Interviewer: The target is an aldo/keto reductase from Pseudomonadota: SNHTPSQLAMLHRRLPLVTNQIELSPLQMGALGDGTLDQCTDLGLRPMIWSPLGGGRLFTSDDEQARRVREVLQALATQHGVSVATVAYAWILRHPSRPLPIAGSSRVEAMREAVAALDLRLAAEDWYRVWQASMGHEVA

The starting minibinder is: MALKIEFKKGKYKLTIILDNEENELYLIVEKDGKIIIKDLKELLKLSKNGEEVFEKALEKMEKVLS

Folding the sequences together gives this model.
């Protein structure tokens, strides 16, 4: 299209995004505690989130953290009639900083799982269950 | 809530930002690295949720493939 550069510029103007992408997932929660998400909010920027599914670790890793988190995500997935991936995206989406996760794949079903999360609002209690499972201890 | 979709199939790449609180979103379709841009306002008017928007965008991309 001969309008390509101006249309891309309009997209960036409508959605003021952090130029650095922030890692956040049910398996990598450093951003919750290091002030990064609060800084985005203070600056009026939405944090863009990479590796929302832990780079596949959420589904395949045998470590103790991954097993704890997957168990909670699976219970919530069963409760809501959705996939584990959908719950993981919904968990990210619930955070008050209004994060924008990036879902990239060549699988249509993976994209459908991400899109389904827009219609799933986890209860606060369930959001904290995932957080506690990830940390392996009670959270404040 | 908002989500960025980056779906790749063959020579095509579909990029959408879906925001269930906004009335307007962009669809960017690329073929061999060249951007084909579609106006998504009509799709959003016909759909009440992000899944329907995604499926209609995918359908439009498949029509370009044919």
């Amino acid at each position: 299209s001969n309008h390509t550069p101006s249309q891309l510029a309009m997209l960036h103007r409508r959605l003021p995004l952090v130029t650095n992408q922030i890692e956040l997932s049910p398996l990598q929660m450093g951003a919750l505690g290091d002030g990064t998400l609060d800084q985005c909010t203070d600056l009026g920027l939405r944090p863009m989130i990479w590796s929302p599914l832990g780079g596949g670790r959420l589904f395949t890793s045998d470590d103790e953290q991954a097993r704890r988190v997957r168990e909670v995500l699976q219970a919530l997935a069963t409760q809501h009639g959705v996939s584990v991936a959908t719950v993981a995206y919904a968990w990210i989406l619930r955070h008050p900083s209004r994060p924008l996760p990036i879902a990239g794949s060549s699988r249509v079903e993976a994209m459908r799982e991400a899109v389904a999360a827009l219609d799933l609002r986890l209860a606060a209690e369930d959001w904290y269950r995932v957080w506690q499972a990830s940390m392996g201890h009670e959270v404040a | 809530m908002a989500l960025k979709i980056e779906f790749k199939k063959g020579k095509y790449k579909l990029t959408i930002i879906l925001d269930n609180e906004e009335n307007e979103l962009y669809l960017i379709v690329e073929k061999d690295g060249k951007i084909i841009i579609k106006d998504l306002k009509e799709l959003l008017k016909l759909s009440k949720n992000g899944e329907e928007v995604f499926e209609k965008a995918l359908e439009k991309m498949e029509k370009v493939l044919s």

Designer: Every structure and binding outcome here is a computed prediction, with nothing measured experimentally.

Interviewer: What does E51S/F54E do in the binder's second helix?

Designer: It underperforms in silico, so the start remains the working design. Binder F54 lies against target M111, R112 and V115. Glutamate keeps V115 and reaches L118, but sits near the target's D119, where repulsion may hurt. Position 51 loses only a marginal contact.

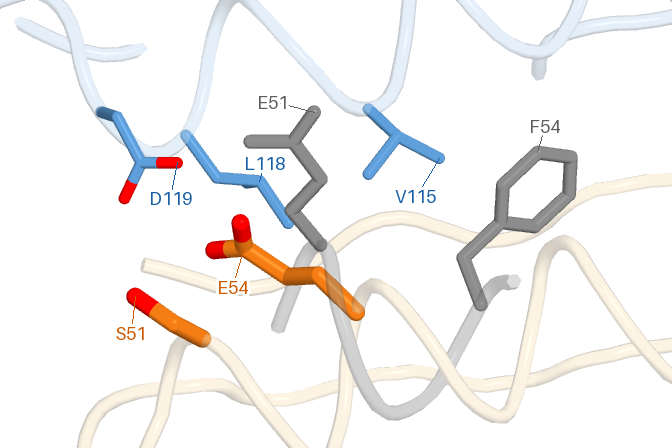
E51S/F54E, with old side chains in gray overlaid on the new pose, new ones in orange, and target V115, L118 and D119 in blue. In every panel, a dashed line is a polar contact in that particular model; the text counts only contacts that most of the models share.

Interviewer: And I17D/E55S, on the second strand and second helix?

Designer: It performs about level with the working design, which stays unchanged. Position 17 gives up target L11 and L15. Serine 55 hydrogen-bonds to target R112, while binder E51 takes over the salt bridge, possibly compensating.

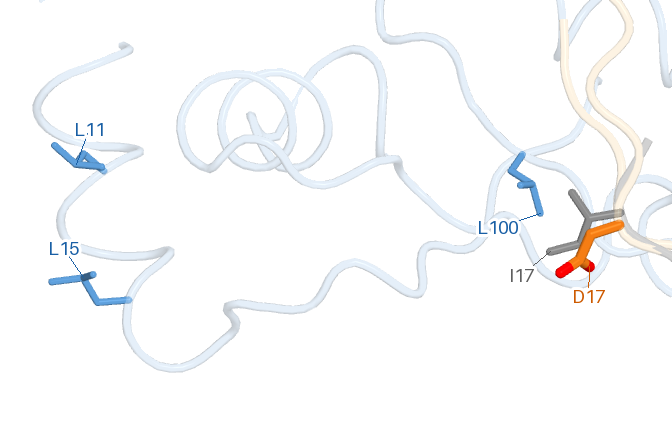
I17D with target L11, L15 and L100.

Interviewer: What about E6D/L18S, on the first two strands?

Designer: This mutant underperforms badly, with no reliable binding pose predicted. Binder E6 paired with the target's backbone at A103 and S105, and binder L18 touched target V115 and L118. Losing that hydrophobic cover could contribute, though the two mutations cannot be separated.

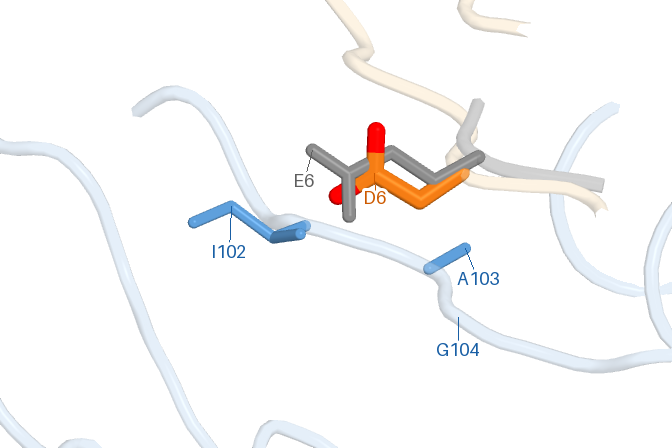
E6D beside target I102, A103 and G104.

Interviewer: How does I5V/F7K fare on the first strand?

Designer: It underperforms by a wide margin and cannot be placed with confidence. I5 met target M111 and V115, and F7 covered target S106 through V108 and M111. A shorter side chain and a charged one probably cover that surface poorly.

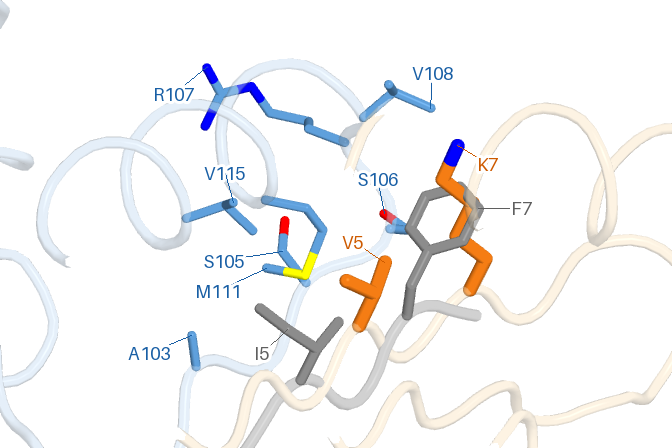
I5V/F7K overlaid on the earlier pose, near target V108, M111 and V115.

Interviewer: And I5F/G50L?

Designer: It heavily underperforms, again without a dependable pose. Binder G50, on the second helix, only grazed target V115, which binder I5 also touches. Enlarging both may crowd that spot.

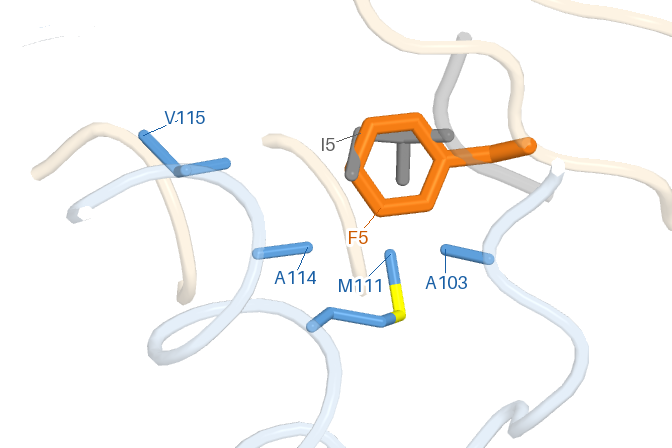
I5F with target A103, M111, A114 and V115.

Interviewer: What happens with I28W/E55W?

Designer: The pair underperforms in silico. W28, on the third strand, settles against target L11, and W55 trades a salt bridge for packing along the target helix from V108 to V115. Binder I5 and F54 lose contacts there, so the bulk may disturb existing packing.

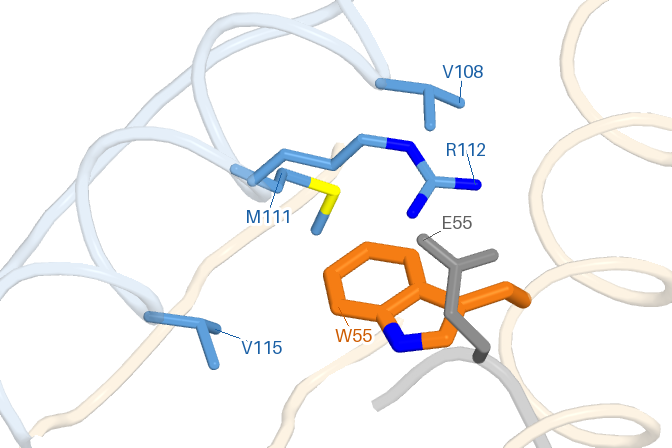
E55W against target V108, M111, R112 and V115.

Interviewer: And A2S/F7K, on the first strand?

Designer: It underperforms drastically, and no trustworthy pose emerges. Binder A2 rested against target L100, while binder F7 lay across target S106 through V108 and M111. Both mutants carrying F7K lose their pose, which suggests that this patch prefers a ring to a charge, although F7K never appears alone.

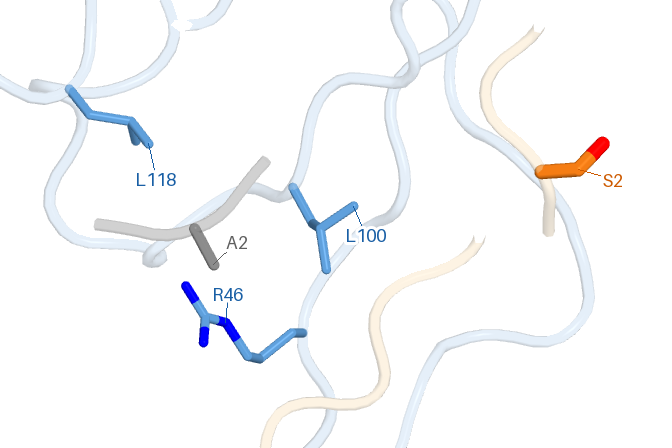
A2S overlaid on the earlier pose, with target R46, L100 and L118.

Interviewer: What about L18I/G50A?

Designer: It outperforms by a large margin and becomes the working design. Isoleucine 18 keeps target L118 but leaves V115, and alanine 50 reaches L118, which glycine did not. A snugger hydrophobic fit around L118 seems plausible, though neither mutation can be credited alone.

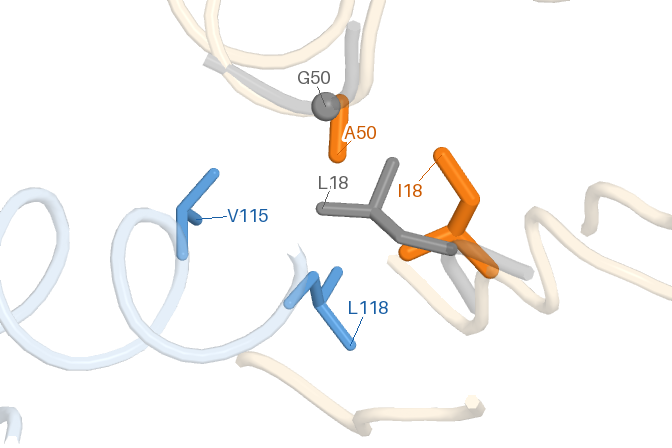
L18I/G50A with target V115 and L118.

Interviewer: And E6S/I17Y?

Designer: This mutant outperforms, so both mutations are carried forward. Serine 6 keeps the backbone bond to target A103 but loses I102 and S105. Position 17 switches from target L11 to L100, which binder K4 now also touches, perhaps offsetting a lost salt bridge to target R14.

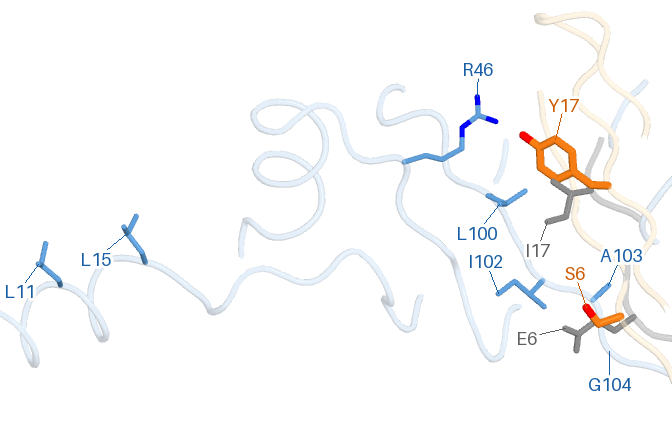
E6S/I17Y near target L11, L100, I102 and A103.

Interviewer: How does L3R/E51F do?

Designer: It underperforms severely. L3, on the first strand, nestled among target P101, A114, V115 and L118, and E51 touched target A116. The binder now docks differently, and neither replacement holds a stable contact. That nonpolar pocket probably rejects arginine's charge.

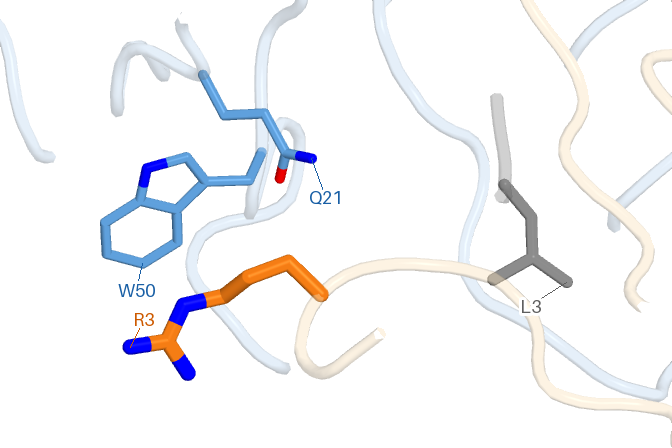
L3R with target Q21 and W50, the old binder overlaid on the new pose.

Interviewer: What does K4F/S6T do to the first strand?

Designer: It greatly underperforms. Phenylalanine keeps lysine's contacts with target L100 and I102 and adds L15 and M48, while threonine regains the backbone bond to target S105. However, the pose shifts and binder Y17 leaves target L100, which may outweigh those gains.

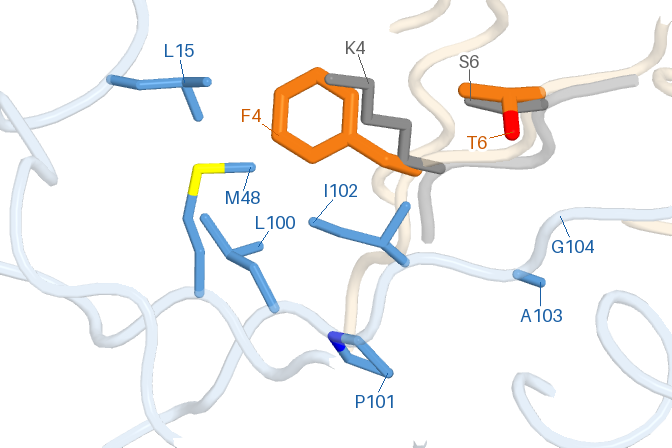
K4F/S6T with target L15, M48, L100 and I102, the old binder overlaid on the new pose.

Interviewer: And S6E alone?

Designer: Restoring glutamate underperforms sharply, which shows that serine matters in the working design. Glutamate recovers target I102 and S105, but binder A50 loses its backbone hydrogen bond to target D119. The smaller serine may let the whole binder seat better.

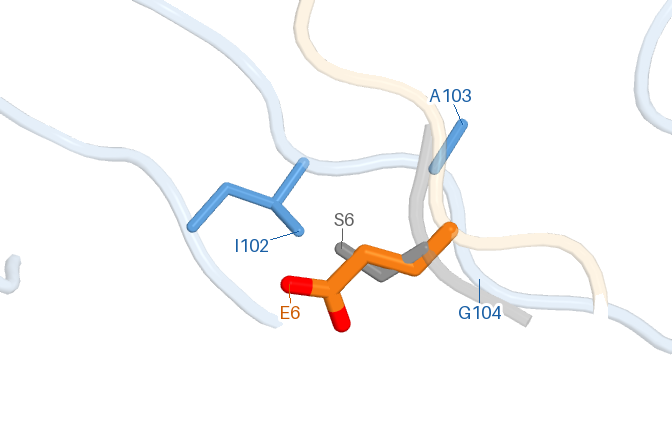
S6E beside target I102, A103 and G104.

Interviewer: What about A2S/L3I?

Designer: It underperforms in silico. Serine hydrogen-bonds to target R46, which alanine only brushed. Isoleucine stays in the pocket but exchanges target V115 for Y89, suggesting that leucine's shape fits better.

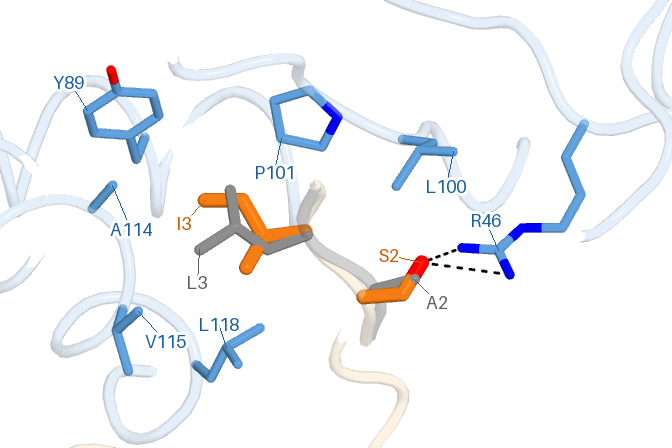
A2S/L3I with target R46, Y89 and V115, the old binder overlaid on the new pose.

Interviewer: How does A50Y/E51Q fare?

Designer: It underperforms by a lot. Tyrosine retains target L118 but loses alanine's V115 contact and D119 bond, while position 51 moves from target A116 to R112 and V115. There may be too little room for a ring at position 50.

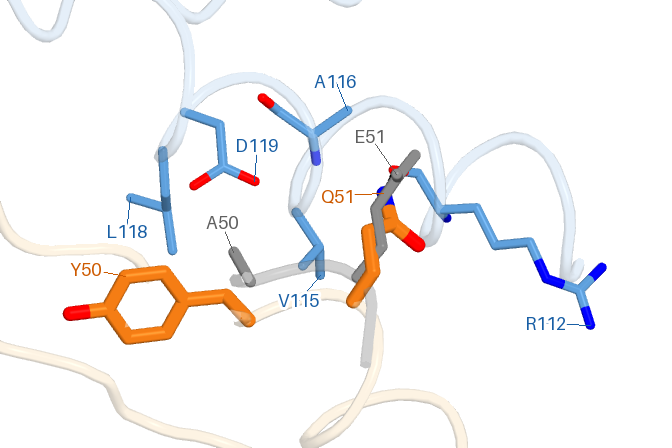
A50Y/E51Q near target R112, V115, L118 and D119.

Interviewer: And L3F/K4T?

Designer: This one strongly underperforms. Phenylalanine reaches target Y89, L93 and A103 but leaves V115. Threonine keeps the backbone pairing without lysine's packing against target L100 and I102. The binder shifts, perhaps to accommodate the ring.

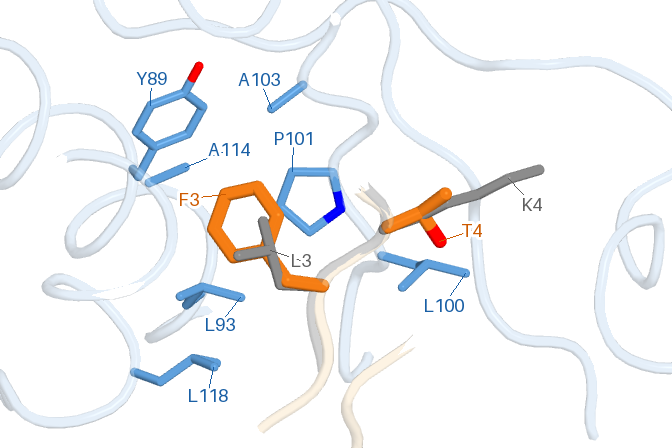
L3F/K4T with target Y89, L93 and L100, the old binder overlaid on the new pose.

Interviewer: What happens with M1W/I5W?

Designer: It falls far short, underperforming in silico. Position 1 loses target L93, and position 5 spreads from target M111 onto neighbours including A103 and A114. The pose moves and binder I18 loses target L118, so the bulk may prop the interface apart.

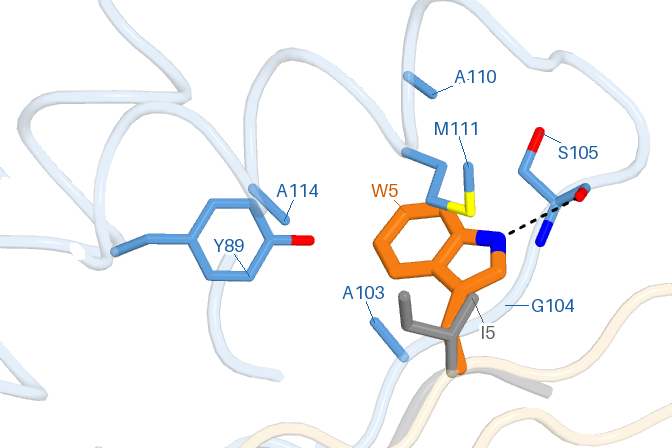
I5W with target A103, M111 and A114, the old binder overlaid on the new pose.

Interviewer: What about I5L/F54L?

Designer: It underperforms substantially. Both leucines keep their predecessors' target partners, M111 for position 5 and M111, R112 and V115 for 54. Binder A50 and E51 lose their links to target D119 and A116, but the contacts don't readily explain so large a drop.

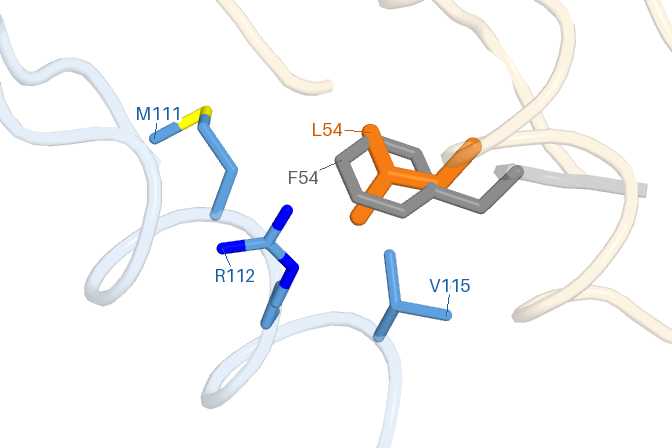
F54L with target M111, R112 and V115, the old binder overlaid on the new pose.

Interviewer: And M1R, at the binder's N-terminus?

Designer: It outperforms the working design and is kept. Arginine preserves methionine's packing against target L93 and L118, adds R121, and hydrogen-bonds to the backbone of A117 and L120. Those bonds probably outweigh the nearby positive charge of R121.

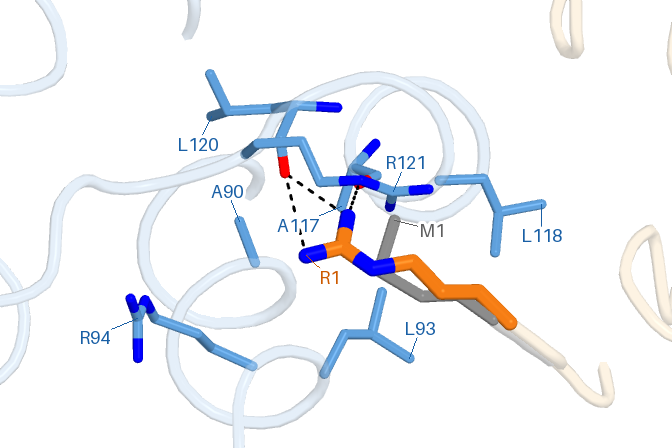
M1R among target L93, A117, L118, L120 and R121.

Interviewer: Which design is best overall?

Designer: The one carrying M1R/E6S/I17Y/L18I/G50A, which far outperforms the start in silico: RALKISFKKGKYKLTIYIDNEENELYLIVEKDGKIIIKDLKELLKLSKNAEEVFEKALEKMEKVLS

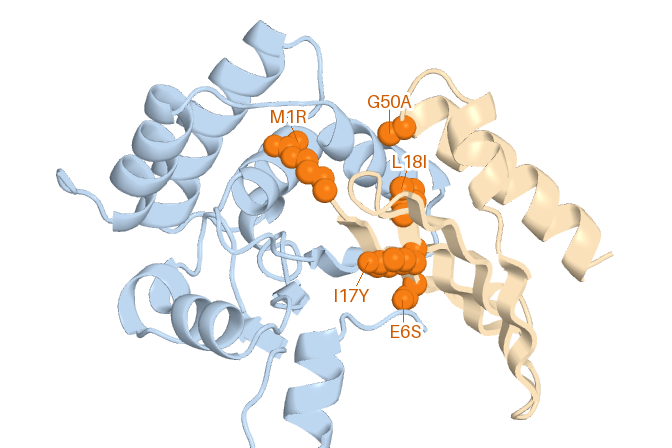
The final complex, with the target pale blue, the binder pale orange and the mutated side chains as orange spheres.

Interviewer: What does this target want from a binder?

Designer: The predictions favor a strand that pairs with target P101 and A103 through binder K4 and a small serine at 6. Beside it, they favor closely fitted hydrophobic side chains on the target's M111, V115 and L118: binder L3, I5, F7, I18, A50 and F54. At the rim, arginine at 1 reaches the target's backbone, and acidic residues at 19, 21, 22 and 55 meet target R46, R98 and R112.

They disfavor glutamate at 6 and, judging from paired mutations, charge at 3, 7 or 54 and extra bulk at 3, 4, 5 or 50. Even conservative swaps in this core can cost predicted binding, and added contacts that shift the pose are best avoided.